# Mutating a minibinder against bacterial uridine kinase

The target is bacterial uridine kinase.

Target sequence: MTSFEALVSKIERIAKNKPHIIIGITGFGGSGKSHITNRLRDHFGINDNQIVRIDNLYGPNPKGPSIFDQSDWNLIEHILENSSAGKRIRYQGKDHKGKVLYFDEDLPKIVIFEGIRLLQPKFSQYFDISVWIDCPQDFAIERAKARDRSQGEDEETVGGWDTDWGPKDKKYFDTYRPDQLANFIYKDYQ

Starting binder sequence: MARRRNRRFTAEDLREIARLYDELGRDANAVHRAMEDRLGEDELMFAFRAFFRHLDDGEPLEPPPR

Predicted structure:
Amino acid sequence: MTSFEALVSKIERIAKNKPHIIIGITGFGGSGKSHITNRLRDHFGINDNQIVRIDNLYGPNPKGPSIFDQSDWNLIEHILENSSAGKRIRYQGKDHKGKVLYFDEDLPKIVIFEGIRLLQPKFSQYFDISVWIDCPQDFAIERAKARDRSQGEDEETVGGWDTDWGPKDKKYFDTYRPDQLANFIYKDYQ
Amino acid sequence: MARRRNRRFTAEDLREIARLYDELGRDANAVHRAMEDRLGEDELMFAFRAFFRHLDDGEPLEPPPR
């Protein structure tokens, strides 16, 4: 049984018991978070705008030195609270270029949150299923660099994986041990 | 950047957002565009946050306290 098949089975089991379940999917940059999320979306017939993607929730000072500065964690927590209370997926987000994004969608039976830094002790209460993608960081970084190069990014930008994004990912991992917080480990990272 | 001015919107601005939201079929992007001549982008961003809080939590349709 693949990790995807196992995850689908766990989702189906848990979803029988509740009107809505909340899934958090996280991993190192380049580990395949979006790919796995998109497979679940297609499998369960979820509208893409019903998925809460942390990359659409940039913070007010995203280039700050903290591992949490990139995203608006107060807003993310509010969306988690609403989802837990059975309320609509309704928020104003922001992308990496500062473009304002609006979401106002029915709450699906399977609510997926996907993105960096998502597994933290204070959010454990929200996730019925918490997924860590078991991808070695050096493999994830090389995959992220290859992807960025194929999209035309220059070597200065690609170098950010060594000097900024990678170190912040490692600091998050070492501090919060999302691999120990997760109740599902996704092993098929290739 | 520190706040240069109070980023103000009024209860009347919120009522107009609410009216347009209903009239335009809950299309927040359309309401945002319709309100751009009335409020600056920052003021409108904060007004929409207050409006969505009203819809989600029943907060009064008023600007948040200073």
């Amino acid at each position: 049984m693949t990790s995807f098949e196992a995850l689908v089975s766990k989702i189906e089991r848990i979803a029988k018991n509740k009107p809505h379940i909340i899934i958090g999917i996280t991993g190192f940059g380049g580990s395949g978070k979006s790919h796995i999320t998109n497979r679940l979306r297609d499998h369960f017939g979820i509208n893409d705008n019903q998925i809460v993607r942390i990359d659409n929730l940039y913070g007010p000072n995203p280039k700050g030195p903290s591992i949490f500065d990139q995203s608006d964690w107060n807003l993310i927590e509010h969306i988690l609270e609403n989802s837990s209370a059975g309320k609509r997926i309704r928020y104003q987000g922001k992308d990496h270029k500062g473009k304002v994004l609006y979401f106002d969608e029915d709450l699906p039976k399977i609510v997926i949150f996907e993105g960096i830094r998502l597994l933290q002790p204070k959010f454990s209460q929200y996730f019925d299923i918490s997924v860590w993608i078991d991808c070695p960081q050096d493999f994830a970084i090389e995959r992220a660099k290859a992807r960025d190069r194929s999209q035309g990014e220059d070597e200065e930008t690609v170098g950010g994986w060594d000097t900024d994004w990678g170190p912040k990912d490692k600091k998050y991992f070492d501090t919060y041990r999302p691999d120990q917080l997760a109740n599902f480990i996704y092993k098929d990272y290739q | 950047m520190a706040r240069r001015r109070n980023r103000r919107f009024t209860a009347e601005d919120l009522r107009e957002i609410a009216r347009l939201y209903d009239e335009l079929g809950r299309d927040a992007n359309a309401v945002h565009r319709a309100m751009e001549d009335r409020l600056g982008e920052d003021e409108l961003m904060f007004a929409f946050r207050a409006f969505f809080r009203h819809l989600d939590d029943g907060e009064p349709l008023e600007p948040p306290p200073r």

All structures and binding outcomes described here are computed predictions, not measurements.

## E41D/F46Y

On binder helix 4, E41 only grazes target V100, and F46 has no lasting contact. Does the E41D/F46Y mutant retain less affinity than the parent sequence, meaning the best design so far?

Prediction: No, it is expected to hold far more, and it becomes the parent sequence.

D41 still grazes V100, Y46 finds no steady partner, and binder M45 loses a backbone hydrogen bond to target Q92. These contacts do not explain the gain.

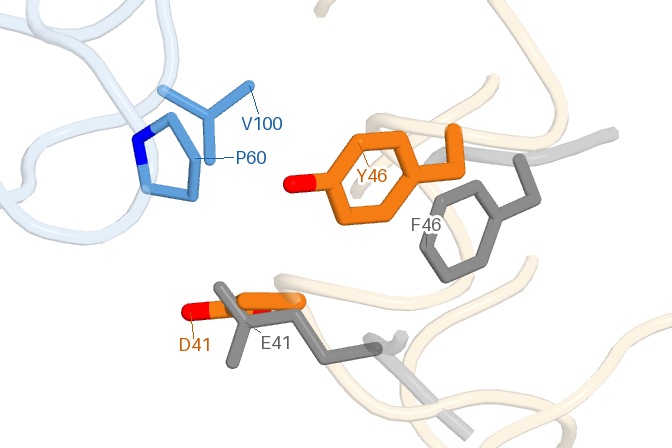
E41D/F46Y with target P60 and V100; old side chains are gray, new ones orange and target residues blue. These views use one predicted model apiece and draw its polar contacts as dashes; a bond that most other predictions lack is treated as absent in the text.

## A28L/R53Y

Binder A28, on helix 3, rests against target Y102, and R53, on helix 4, against target H78. Would the A28L/R53Y mutant bind more weakly than the parent sequence, or more strongly?

Prediction: Far more weakly, as modelled. The parent sequence stays.

L28 touches target Y102 and D104, and Y53 keeps the H78 contact. Binder F52 gains target Q92, while binder M45 loses target V100. The added bulk may shift how the helices sit.

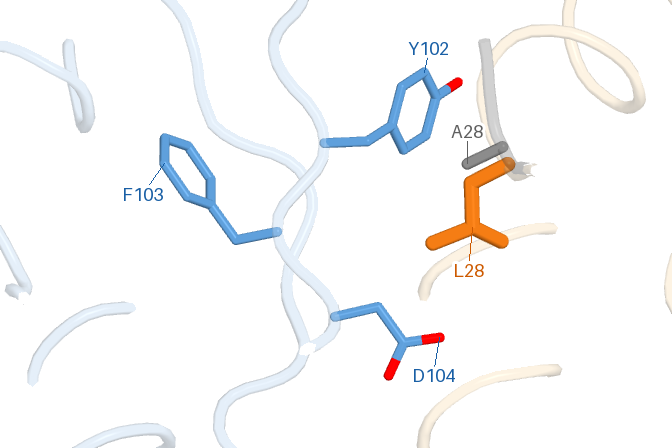
A28L with target Y102, F103 and D104.

## F52D/D57N

On binder helix 4, F52 lies against target R90 and Y91, and D57 forms a salt bridge with target K87. Which label fits F52D/D57N: beneficial, detrimental or neutral?

Prediction: Strongly detrimental to computed binding, so neither mutation is kept.

No reliable complex emerges. Aspartate probably cannot replace the ring's broad packing surface, and asparagine lacks the charge that pairs with lysine.

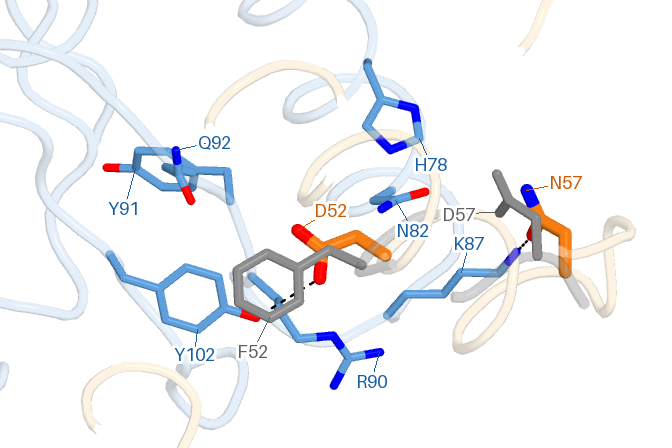
F52D/D57N with target residues including K87, R90 and Y91.

## L55N/D57A

Binder L55, also on helix 4, leans on target R90, while D57 pairs with target K87. Is the L55N/D57A mutant predicted to bind more strongly?

Prediction: No, its modelled binding is much weaker, and it is set aside.

Its placement on the target is uncertain. Leucine can cover the hydrocarbon stretch of an arginine, so losing that cover along with a salt bridge may loosen this end of the helix.

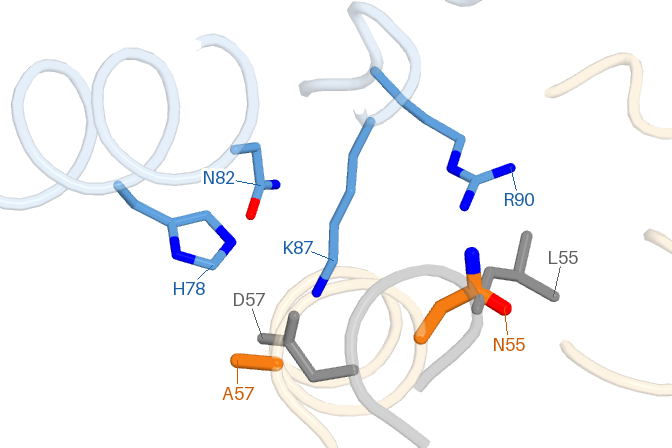
L55N/D57A with target H78, N82, K87 and R90.

## F52D/R53L

Binder F52 contacts target R90 and Y91, and its neighbor R53 contacts target H78. Could F52D/R53L boost binding?

Prediction: No, it is expected to reduce binding sharply. The parent sequence stands.

Again there is no dependable binding arrangement. Both mutants containing F52D fare badly, which suggests that a small charged group suits this spot poorly, although neither tests it alone.

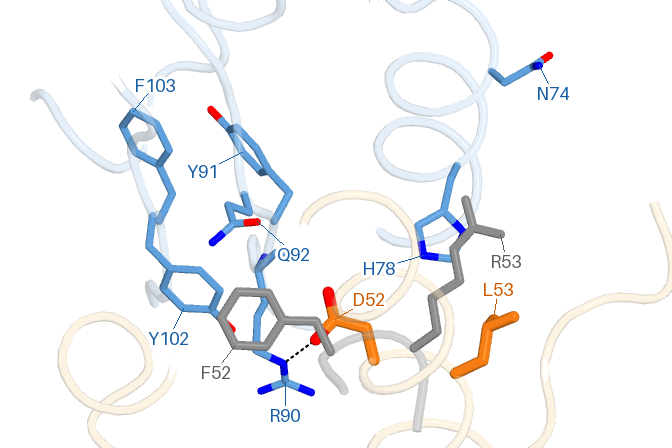
F52D/R53L with target residues including H78, R90, Y91 and Y102.

## M45Q/R53E

Binder M45, on helix 4, nestles among target Q92, K94 and V100, while R53 meets target H78. Suppose M45Q/R53E is introduced: what happens to binding?

Prediction: It is computed to weaken greatly, and the mutant is dropped.

Q45 touches Q92 and V100 and makes a backbone hydrogen bond to Q92, but leaves K94. E53 has no stable contact. Binder R49 loses its salt bridge to target D72, and binder D56 loses hydrogen bonds to target N82 and K87. The cost may therefore come from a disturbance spreading along helix 4.

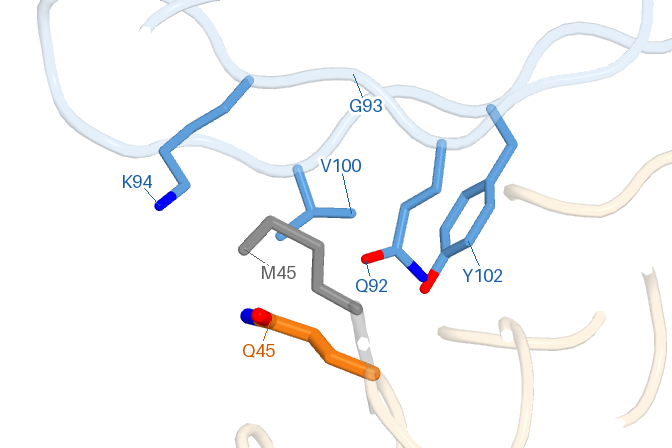
M45Q with target residues including Q92, K94 and V100.

## R5K/D41E

Binder R5, on helix 1, has no regular target partner, and D41 just brushes target V100. Does the R5K/D41E mutant retain less affinity than the parent sequence?

Prediction: Yes, it is predicted to retain less, so R5 and D41 stay.

Both charges are preserved and the contacts look the same, leaving the loss unexplained. Together with the first mutant, this hints that aspartate is preferred at 41, but that position never changes alone.

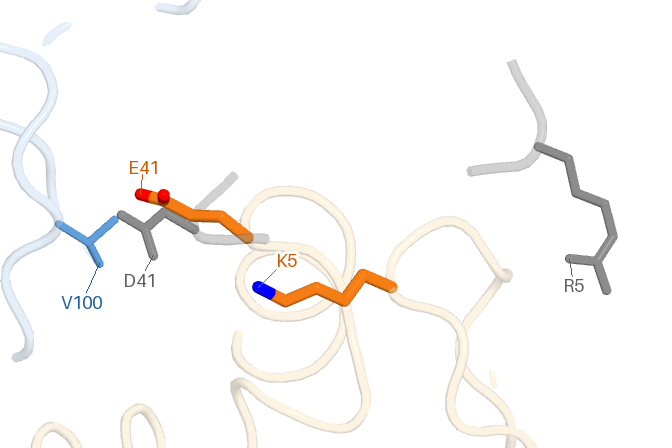
R5K/D41E with target V100.

## R8E/R49A

Binder R8 sits in a loop with no lasting target contact. R49, on helix 4, forms a salt bridge with target D72 and touches target Q92. Would the R8E/R49A mutant bind more weakly or more strongly?

Prediction: More strongly, as modelled. It becomes the parent sequence.

E8 likewise has no steady partner. A49 keeps the Q92 contact but gives up D72, and a salt bridge appears between binder D42 and target K94. A smaller residue at 49 may let the helix settle, or reduced positive charge may suit this lysine- and arginine-bearing surface. Either mutation could be responsible.

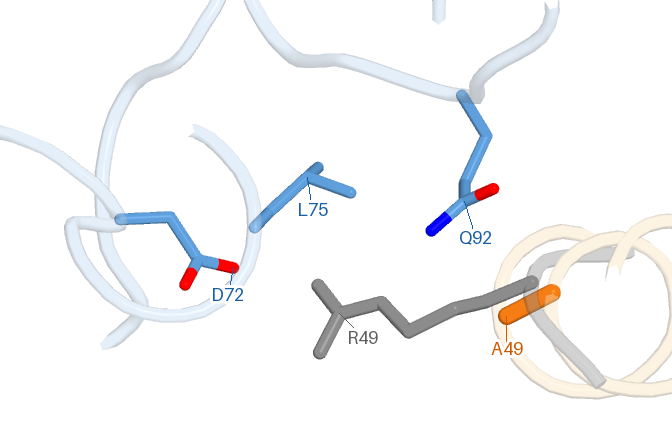
R49A with target D72, L75 and Q92.

## Y21R/A28F

Binder Y21, on helix 2, hydrogen-bonds to target D104, and A28 sits against target Y102. Is Y21R/A28F beneficial, detrimental or neutral?

Prediction: Highly detrimental to expected binding. Neither mutation carries forward.

The mutant cannot be placed with confidence. As with leucine earlier, a large residue at 28 may crowd Y102, though removing the tyrosine at 21 could matter too.

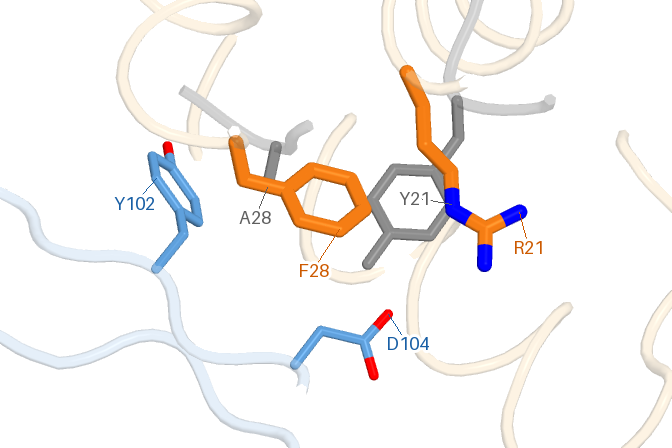
Y21R/A28F with target Y102 and D104.

## M45E/F52M

Binder M45 touches target Q92, K94 and V100, and F52 now lies against target R90, Y91 and Y102. Is the M45E/F52M mutant predicted to bind more strongly?

Prediction: No, its computed binding is far weaker, and it is discarded.

There is no trustworthy complex to inspect. Glutamate may be poorly accommodated beside V100, and methionine, though hydrophobic, lacks the flat face of phenylalanine.

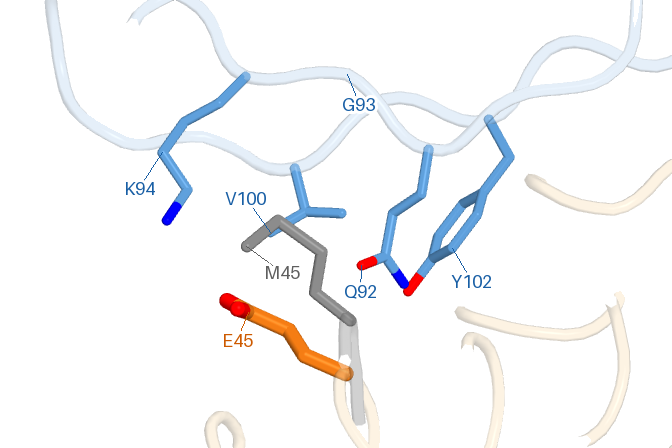
M45E with target residues including Q92, K94 and V100.

## D41R/D56N

Binder D41 skims target V100. D56, further along helix 4, hydrogen-bonds to target N82 and forms a salt bridge with target R90. Could D41R/D56N boost binding?

Prediction: No, modelled binding falls steeply. The parent sequence is retained.

The new contacts are uncertain. Asparagine has nearly the shape of aspartate but cannot form a salt bridge, so charge may matter at 56. The charge reversal at 41 could also contribute.

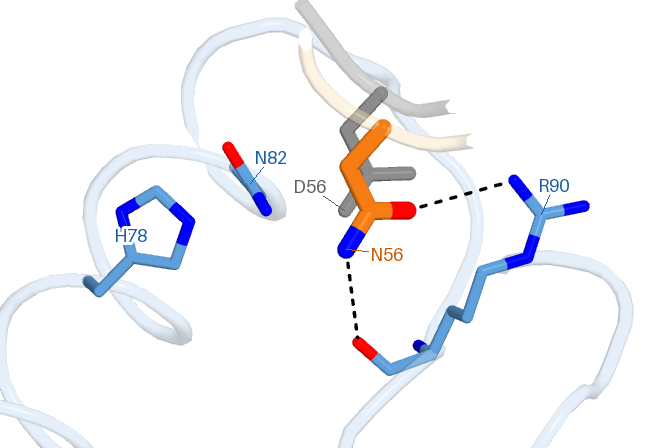
D56N with target H78, N82 and R90.

## H32Y/D56M

Binder H32, on helix 3, touches target V100 and Y102 and hydrogen-bonds to the latter. D56 engages target N82 and R90. Suppose the binder takes on H32Y/D56M: what happens to binding?

Prediction: It is expected to weaken severely, so the mutant is left behind.

No convincing binding position is found. Tyrosine may be too long to reproduce the histidine's hydrogen bond, and methionine offers R90 no opposite charge.

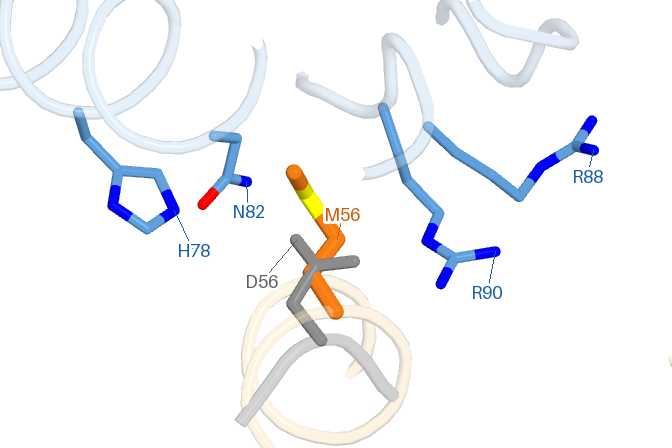
D56M, overlaid on the parent's pose, with target H78, N82, R88 and R90.

## F48D/D56S

Binder F48, on helix 4, presses against target Y102, while D56 links target N82 and R90. Does the F48D/D56S mutant retain less affinity than the parent sequence?

Prediction: Yes, its predicted affinity is far lower, and it is not kept.

The complex is too uncertain to read. Aspartate at 48 probably sacrifices aromatic packing, while a short, neutral serine seems a poor partner for R90.

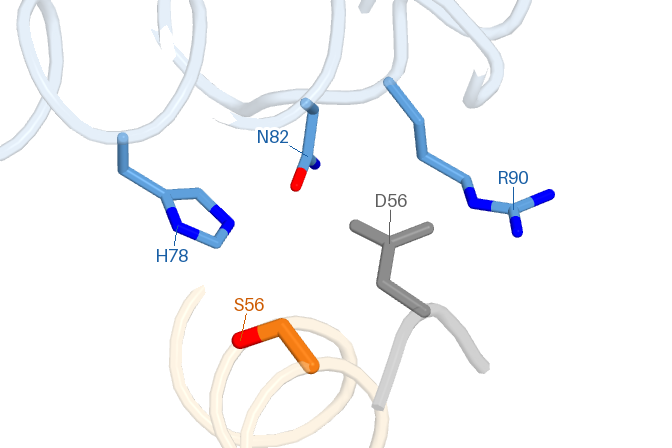
D56S, overlaid on the parent's pose, with target H78, N82 and R90.

## A49S/D56L

Binder A49 touches target Q92, and D56 makes its polar contacts with target N82 and R90. Would the A49S/D56L mutant bind more weakly or more strongly?

Prediction: Much more weakly, as computed. The parent sequence remains.

The mutant has no well-defined position on the target. Serine adds only a hydroxyl, whereas a leucine side chain can make neither of the aspartate's bonds. D56L is thus the likelier cause, though it is not isolated.

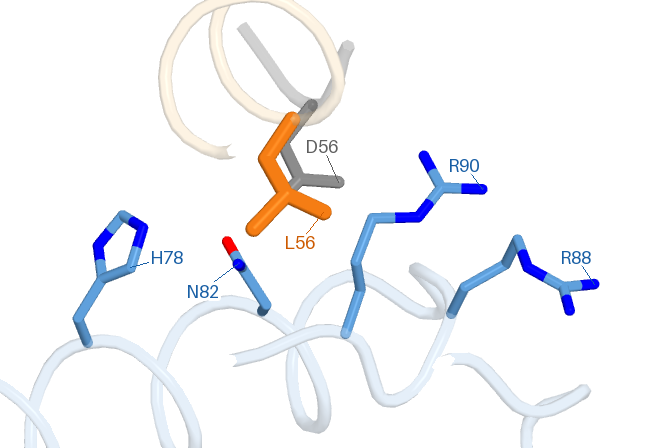
D56L with target H78, N82, R88 and R90.

## R26G/A49R

Binder R26 lies in a loop near target R88 and R90, which share its positive charge, and A49 rests on target Q92. Which label fits R26G/A49R: beneficial, detrimental or neutral?

Prediction: Very detrimental to modelled binding, so both mutations are dropped.

G26 has no persistent contact. R49 regains the salt bridge to target D72 and touches target L75 and Q92. Less repulsion and an extra salt bridge sound favorable, so the contacts do not account for the loss. Glycine may loosen the loop, or arginine may seat the helix less well.

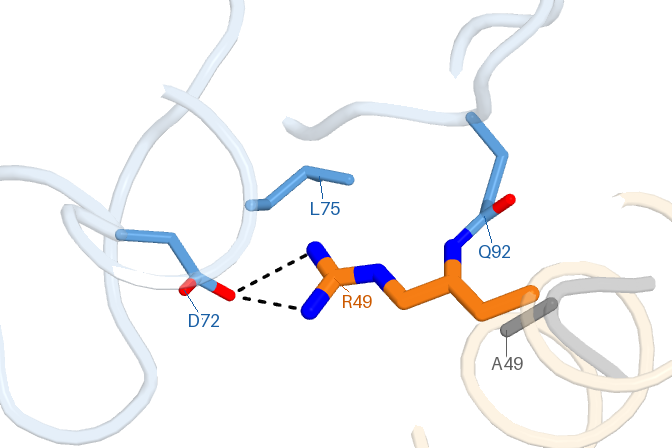
A49R with target D72, L75 and Q92.

## M45L/D56Q

Binder M45 fits against target Q92, K94 and V100, and D56 bonds with target N82 and R90. Is the M45L/D56Q mutant predicted to bind more strongly?

Prediction: No, it is expected to bind far more weakly. The parent sequence is unchanged.

No contacts can be assigned reliably. Branched leucine may fit less well than flexible methionine, and glutamine, like every replacement tried at 56, removes the negative charge.

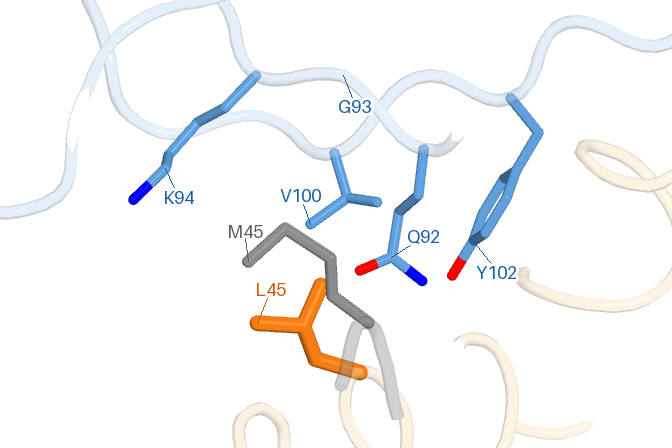
M45L with target residues including Q92, K94 and V100.

## R26V/F52H

Binder R26 sits close to target R88 and R90, and F52 covers target R90, Y91 and Y102. Could R26V/F52H boost binding?

Prediction: No, computed binding drops greatly, and the mutant is set aside.

Its binding geometry is unresolved. Histidine is aromatic but may be too small and polar to replace phenylalanine. Both mutants lacking R26 fare badly, so that arginine may also have a role its contacts do not reveal.

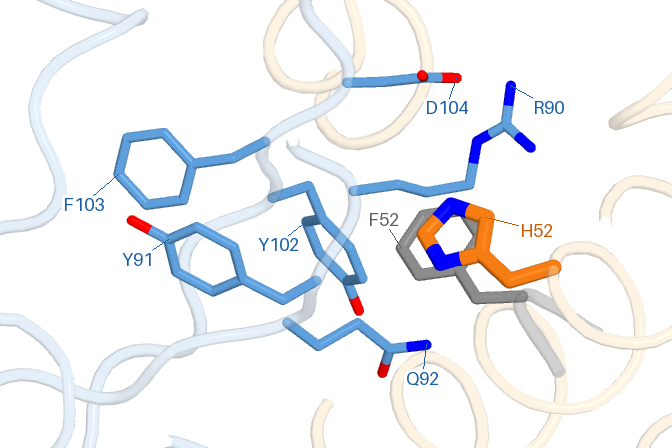
F52H with target residues including R90, Y91 and Y102.

## What this target wants from a binder

The best design overall is R8E/E41D/F46Y/R49A. It is predicted to bind far more strongly than the starting binder, and its interface is modelled with confidence.

Final binder sequence: MARRRNREFTAEDLREIARLYDELGRDANAVHRAMEDRLGDDELMYAFAAFFRHLDDGEPLEPPPR

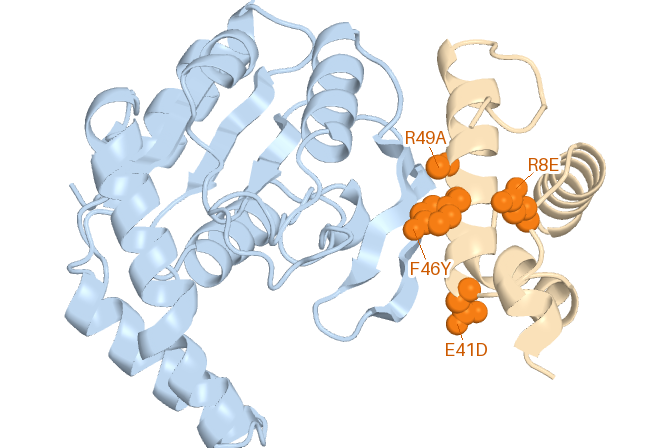
The final complex, with the target pale blue, the binder pale orange and the R8E/E41D/F46Y/R49A side chains as orange spheres.

The predictions favor a binder that lays helix 4 against the target's strands. Because the mutations come in pairs, preferences at single positions are inferences.

The packing appears to call for a flexible hydrophobic M45 against target Q92, K94 and V100, aromatic F48 and F52 around target Y102, and nonpolar L55 joining F52 on target R90. Helix 3 adds a small A28 and a hydrogen-bonding H32 at target Y102.

Around this patch, the predictions favor acidic binder residues facing basic target ones: D42 with K94, D57 with K87, and D56 with R90, where it also hydrogen-bonds to target N82. Binder Y21 and R53 supply hydrogen bonds to target D104 and H78, respectively. The pairs E41D/F46Y and R8E/R49A are worth keeping, although the reasons for their predicted gains are uncertain.

On the binder, the predictions argue against bulk at 28, polar replacements at 45, 48, 52 or 55, and loss of negative charge at 56 or 57. They also give no support for replacing R26 or R53, or for restoring arginine at 49 just to gain a salt bridge.